The target is a bacterial 4Fe-4S ferredoxin-type domain-containing protein.

Target sequence: MTDQNPKPDVSEEKPEKAEVKNEPKAKYQYDGKTPPLNIFLHWCKACNICIAFCPHKVLEPDRDGKPILVHPEKCTQCAMCWLHCPDFAITSNYK

Starting minibinder: GPSDFEYIYRDDDFTLKLRKDGDNYILTVIDKNGNEEPFKLSKRYVDRVIKRQGFDSPMEFLKRLAIAAEVMGVEKFKDVLKIIFQNQ

Here is the predicted structure of the unmutated complex.
């Protein structure tokens, strides 16, 4: 079997710009295993901002008011939750 | 500005451009009619987001903003930017 998928050459940094055109939408598909987000509960102050800003209702508060992923399959990786988290307690698993 | 490197995300319905400018990033949102609107984002805040998320560059930050613009639509996305980043 011939390996015909050589690694594409990685461009060096361009001096004036880096550009992406019409990349496919985020390829994140919930696989039932890896959550779309990591929530660092130690830093979370239960402010409810992430829950309120999620356009697809992916998050709901637990008994302490901290977000839990109740509909991880609905996450579109839109960044609204972690972009607005004042405590920086949320990271994305999309790479 | 002293750092003129620009990150560009082009979509059929919008274009996003991100450039450093002193203590800010300038995010320019361009709709499908070619109307441009710049937004000033605190560089300190954006750099902390990039670091916290583990992004390799501002390009990854820009790609995630592009997802937000697609999901909510360009006009609502601009309204969110006005509320959050211009008040940082």
């Amino acid at each position: 079997m011939t390996d015909q998928n050589p690694k594409p050459d990685v461009s060096e940094e361009k001096p004036e710009k880096a550009e992406v055109k019409n990349e496919p939408k985020a390829k994140y598909q919930y696989d039932g295993k890896t959550p779309p987000l990591n929530i660092f509960l130690h830093w979370c102050k239960a402010c409810n901002i992430c829950i309120a800003f999620c356009p697809h209702k992916v998050l709901e508060p637990d008994r302490d008011g901290k977000p839990i992923l109740v509909h991880p399959e609905k996450c579109t990786q839109c960044a609204m939750c972690w972009l607005h988290c004042p405590d920086f307690a949320i990271t994305s698993n999309y790479k | 500005g002293p750092s003129d490197f620009e990150y560009i995300y082009r979509d059929d319905d919008f274009t996003l451009k991100l450039r450093k400018d002193g203590d800010n990033y300038i995010l320019t949102v361009i709709d499908k009619n070619g109307n441009e609107e710049p937004f000033k984002l605190s560089k300190r805040y954006v750099d902390r987001v990039i670091k916290r998320q583990g992004f390799d560059s501002p390009m990854e930050f820009l790609k995630r903003l592009a997802i937000a613009a697609e999901v909510m639509g360009v006009e609502k996305f601009k309204d969110v930017l006005k509320i959050i980043f211009q008040n940082q």

Every structure and binding outcome here comes from computation, and none has been measured.

Q: The binder's R52, in helix 1, rests against target W43 and F88 and hydrogen-bonds to the F88 backbone. Is the R52M variant predicted to have less affinity than the starting design?

A: No, about the same is predicted, so R52 stays. Methionine loses the hydrogen bond but still touches both rings, which suggests that a long side chain lying against them does much of the job.

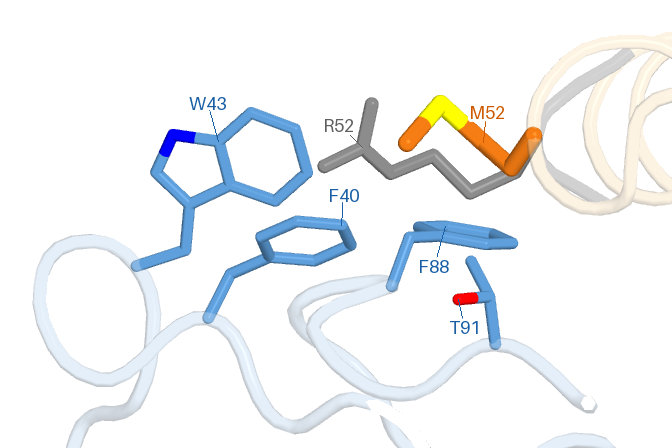
R52M beside target F40, W43, F88 and T91, with the old side chain gray, the new one orange and the target's residues blue. The close-ups each come from a single predicted structure, whose polar contacts are dashed; a bond that most other predictions lack is treated as absent in the text.

Q: V71, in binder helix 2, touches target H56 and C78, while I83, in helix 3, has no steady partner. Is the variant with V71D and I83E predicted to be the better binder?

A: Yes, it is predicted better, and both changes carry forward. D71 hydrogen-bonds to target H56 and T76, and E83 leans on target F53. Aspartate plausibly suits those polar neighbors better than valine, though this variant cannot divide the credit between the changes.

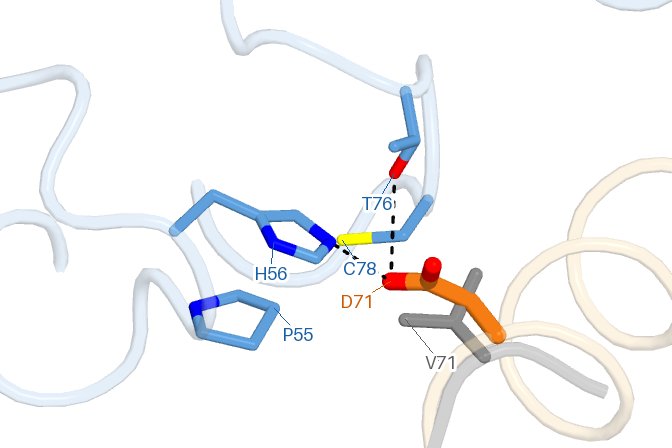
V71D with target P55, H56, T76 and C78.

Q: Binder Y45, in helix 1, touches target F88 and hydrogen-bonds to the L83 backbone. Binder R64, in helix 2, lies against target W82 and Y94 and bonds to S92 and the Y94 backbone. Where does Y45M with R64Q land relative to the best design so far?

A: Far below it in the predictions, and both changes are dropped. No reliable bound arrangement emerges. Methionine lacks tyrosine's ring and hydroxyl, and glutamine lacks arginine's reach and charge, so either loss could be responsible.

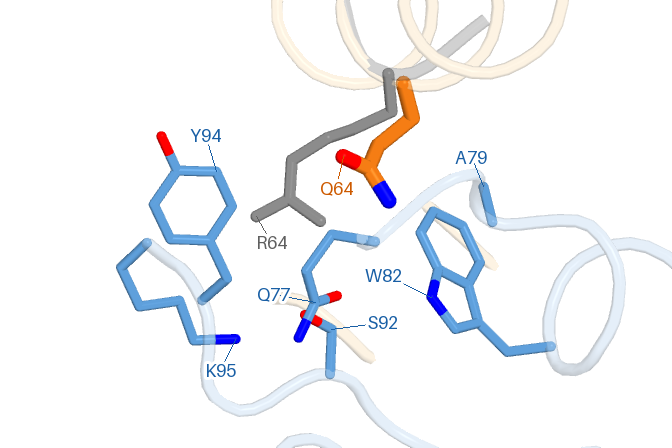
R64Q, laid onto the earlier design's pose, with target Q77, A79, W82, S92, Y94 and K95.

Q: V80, in binder helix 3, touches target M80. Is V80I likely to make the binder stickier?

A: No, predicted binding is about unchanged, and valine stays. Isoleucine meets the same methionine, and its extra carbon appears to add nothing useful.

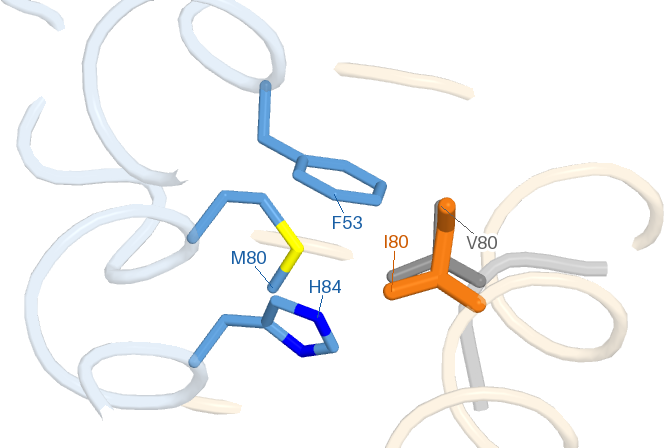
V80I with target F53, M80 and H84.

Q: A68, in binder helix 2, sits against target C78. Is the A68G variant expected to have less affinity than the best design so far?

A: No, it is predicted to have far more, and the change is kept. G68 only grazes C78. Binder I67 gains contact with target Y94, while binder V49 and R52 lose target L83 and F40, respectively. Glycine usually costs a helix some stability, but removing the methyl group may let this one settle better against the target. The contacts alone don't explain so large a gain.

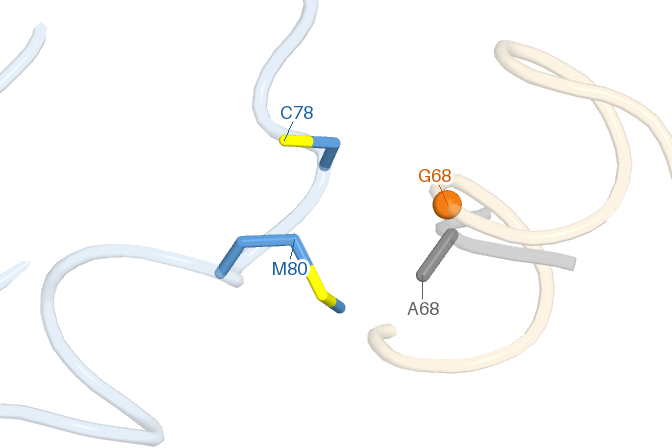
A68G with target C78 and M80.

Q: F55, in a binder loop, lies against target W82, and binder V80 now touches target F53 and M80. Is the variant with F55R and V80I predicted to bind better?

A: No, it is predicted far worse and is set aside. The binder cannot be placed on the target with confidence. Since V80I alone makes little difference on an earlier design, suspicion falls on F55R, which puts a charge where a nonpolar ring meets the tryptophan.

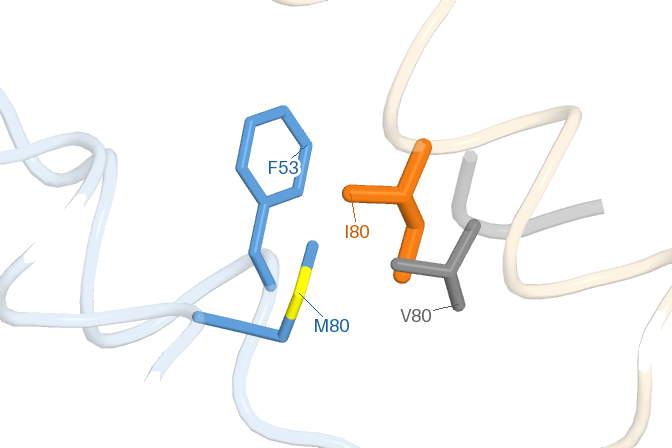
V80I with target F53 and M80.

Q: D11, in a binder loop, just brushes target N22. Where does the D11E variant land against the best design so far?

A: On par in the predictions, so D11 stays. The binder shifts on the target, and E11 brushes target P24 instead. Neither acid seems to engage enough to matter.

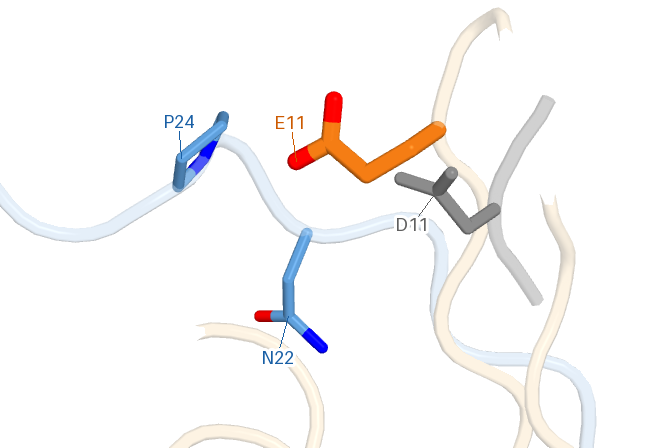
D11E with target N22 and P24.

Q: Binder D71 nestles against target H56 and T76 and hydrogen-bonds to both. Is D71F likely to tighten the binder's hold?

A: No, the predicted hold is far weaker, and aspartate stays. There is no trustworthy complex to inspect, but a phenylalanine side chain cannot make those hydrogen bonds and may be too bulky for the site.

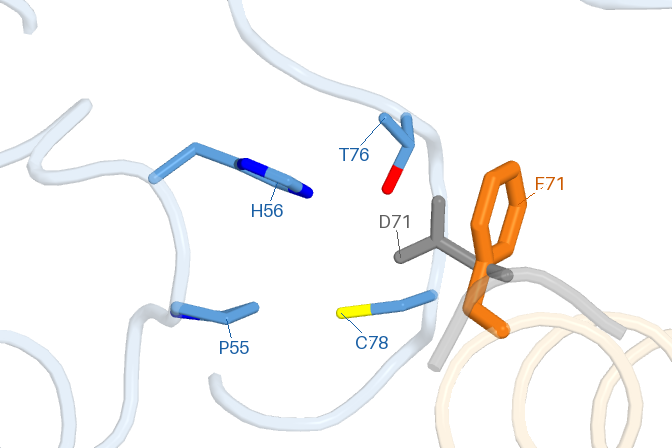
D71F with target P55, H56, T76 and C78.

Q: The binder's loop residue D56 has no lasting target contact, while F61, in helix 2, touches target L83. Is the variant with D56W and F61T predicted to lose affinity?

A: Yes, it is predicted to retain far less, and neither change is kept. How it would sit on the target is uncertain. Threonine may remove important hydrophobic packing, or tryptophan may disturb the loop, and the two effects cannot be separated here.

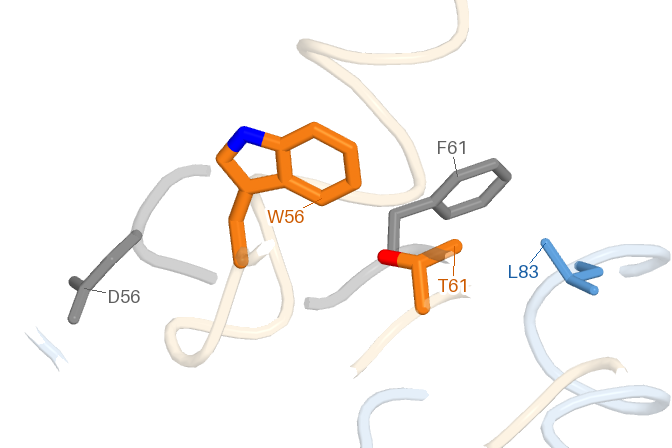
F61T and D56W with target L83.

Q: Binder D71 still hydrogen-bonds to target H56 and T76. Is the D71Q variant predicted to be the better binder?

A: No, it is predicted worse, so D71 remains. Glutamine touches T76 but makes neither hydrogen bond. Contacts gained elsewhere, binder L65 with target L83 and binder E70 with target K25, do not make up the difference. Polarity alone seems insufficient, and the site probably favors aspartate's short reach, its charge or both.

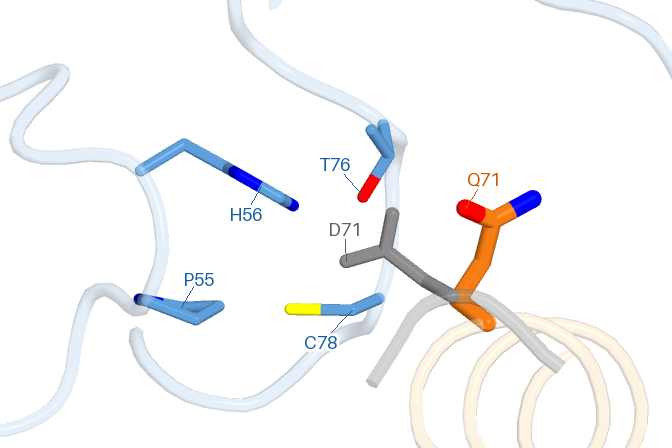
D71Q with target P55, H56, T76 and C78.

Q: F5, in the binder's opening loop, lies along target K14, P15 and E16. Where does the F5E variant fall relative to the best design so far?

A: About level in predicted binding, and F5 stays. Glutamate makes no steady target contact, so the ring's packing on this stretch probably contributes little.

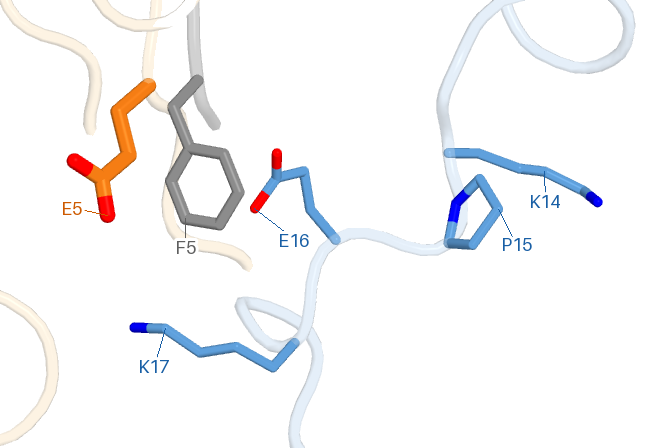
F5E with target K14, P15, E16 and K17.

Q: E83, in binder helix 3, leans on target F53. Is E83L likely to make the binder stickier?

A: No, the prediction is much the same, and E83 stays. Leucine also touches F53, while target L83 gains contact with binder L65 and loses binder I84. The charge at binder position 83 looks dispensable, perhaps because either side chain can offer carbon atoms to the ring.

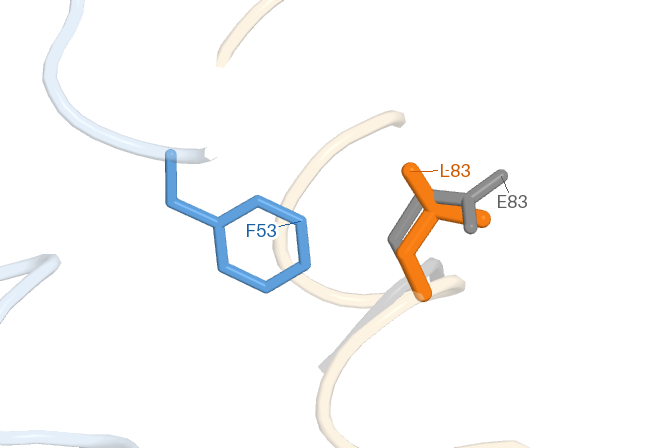
E83L with target F53.

Q: K63, in binder helix 2, makes only glancing contact with target E23. Does the K63R variant have less predicted affinity than the best design so far?

A: No, it has about the same, and lysine stays. Arginine finds no steady partner, as might be expected at the edge of an interface. Binder Y9 picks up target N22 and binder L65 picks up target L83, without evident benefit.

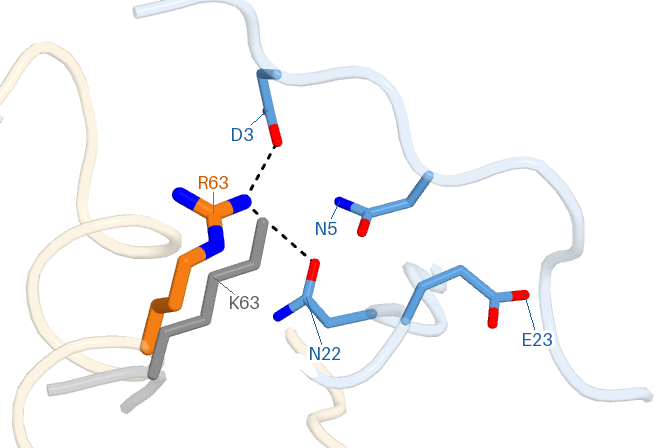
K63R with target D3, N5, N22 and E23.

Q: In binder helix 2, R64 now hydrogen-bonds to target Q77 and S92 and lies against W82 and Y94. Binder I67 touches target K25 and Y94. Is the variant with R64M and I67R predicted to bind better?

A: No, it is predicted far worse, and both changes are dropped. M64 touches target A79, W82 and L83 without the hydrogen bonds, and R67 keeps only target Y94. Binder V49 and F55 also lose target W82, and binder F61 loses target L83. R64's bonds may hold the surrounding interface in register, though I67R could share the blame.

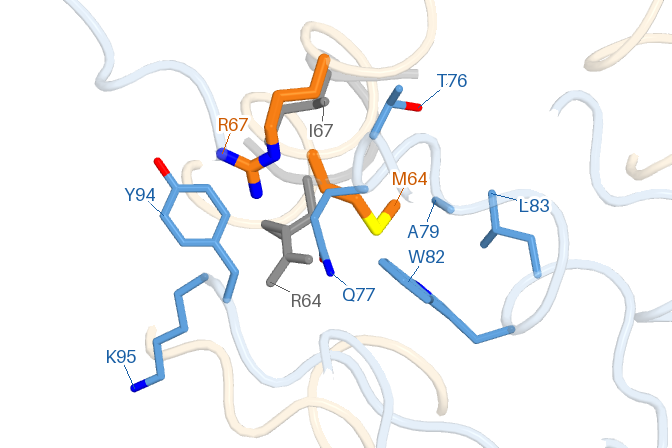
R64M and I67R with target T76, Q77, A79, W82, L83, Y94 and K95.

Q: The binder's K17, in strand 2, has no consistent contact with the target. Where does the K17R variant land?

A: It is predicted on par with the best design so far, so K17 stays. Arginine likewise finds no partner, which probably explains the result, although binder L65 and E70 gain contact with target L83 and K25, respectively.

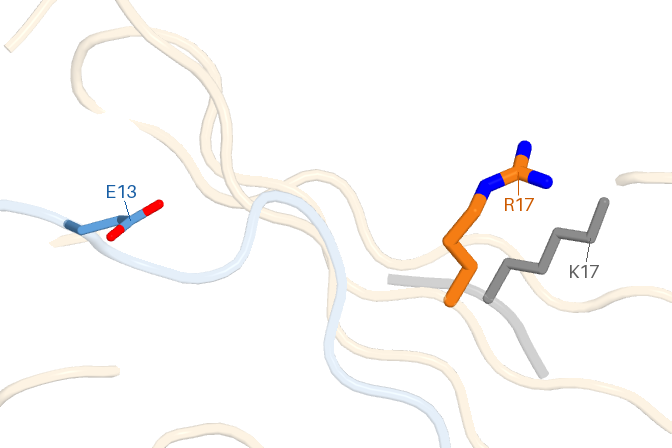
K17R with target E13.

Q: Binder V80 rests against target F53 and M80. Is V80G likely to strengthen the binder's grip?

A: Yes, the predicted grip is stronger, and the change carries forward. The G80 backbone hydrogen-bonds to target H84, while binder L65 meets target L83 and binder I67 meets target Q77. Valine and isoleucine fare alike here, perhaps because both keep H84 from a backbone that glycine leaves accessible.

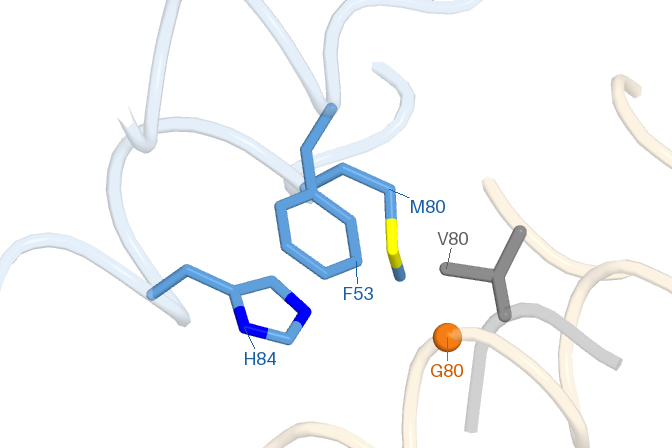
V80G with target F53, M80 and H84.

Q: With G80 in place, binder D71 hydrogen-bonds to target H56 and T76 and also touches C78. Is D71Q predicted to retain less affinity in this setting?

A: Yes, predicted affinity falls, and aspartate stays. Glutamine again only touches T76. Binder F5 gains target E16, and binder E6 forms backbone hydrogen bonds with target E16 and A18, but these apparently cannot replace what aspartate provides.

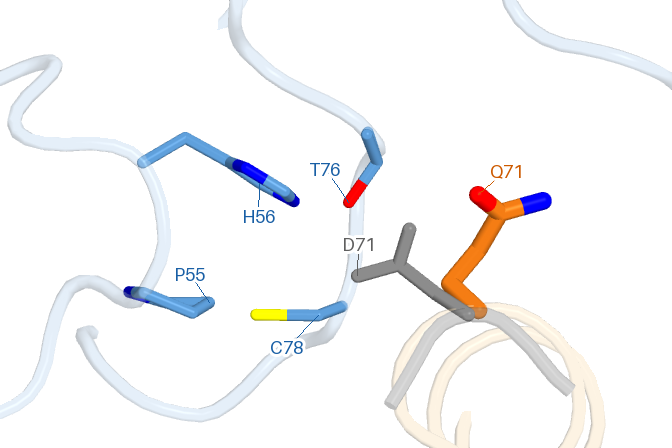
D71Q with target P55, H56, T76 and C78.

Q: D4, in the binder's opening loop, skims target P15. Is the D4Y variant predicted to be the better binder?

A: No, it is predicted comparable, and D4 stays. The Y4 backbone hydrogen-bonds to that of target E16. Binder F5 also touches E16, and binder E6 pairs its backbone with target E16 and A18. Extra contacts along this stretch again seem to count for little.

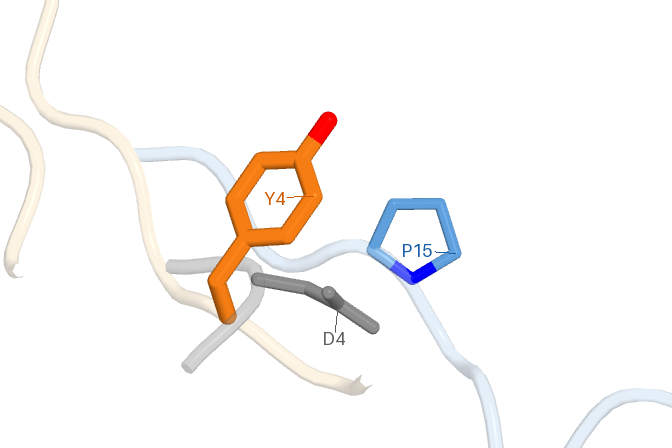
D4Y with target P15.

The best design overall carries A68G, V71D, V80G and I83E. It is predicted to bind far better than the starting design, and its interface is modelled with confidence.

Final sequence: GPSDFEYIYRDDDFTLKLRKDGDNYILTVIDKNGNEEPFKLSKRYVDRVIKRQGFDSPMEFLKRLAIGAEDMGVEKFKDGLKEIFQNQ

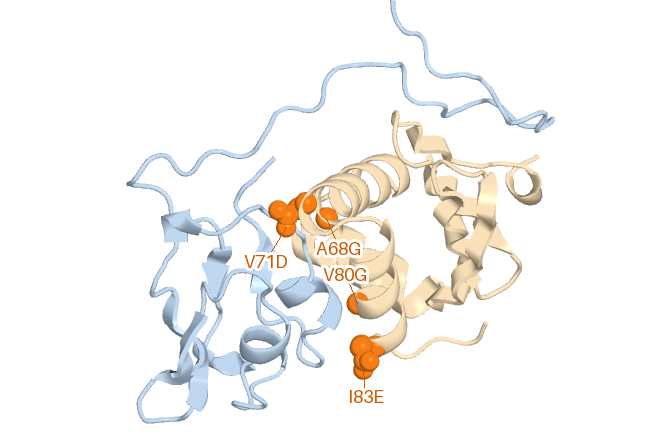
The final complex, with the target pale blue, the binder pale orange and the side chains that differ from the start as orange spheres.

For this target, the predictions favor a binder that covers the hydrophobic surface around target W82, L83 and F88 and adds well-placed hydrogen bonds. Binder Y45, V49, F55 and F61 supply aromatic and aliphatic packing. Binder Q53 bonds to the target backbone at I90 and S92, and binder R64 reaches target Q77, S92 and Y94. The case for keeping rings at 45, 55 and 61 and arginine at 64 rests on paired changes, so their individual worth is uncertain.

The clearest predicted preferences are for aspartate at binder position 71, facing target H56 and T76, and for glycine at 68 and 80, where less bulk appears to allow a better fit. Binder position 52 accepts arginine or methionine, and 83 accepts glutamate or leucine. The changes tried at binder positions 4, 5, 11, 17 and 63 make little difference. The predictions argue against a bulky or longer neutral residue at 71, against restoring the side chains at 68 and 80, and, more tentatively, against trading the central rings or R64 for side chains that cannot make the same contacts.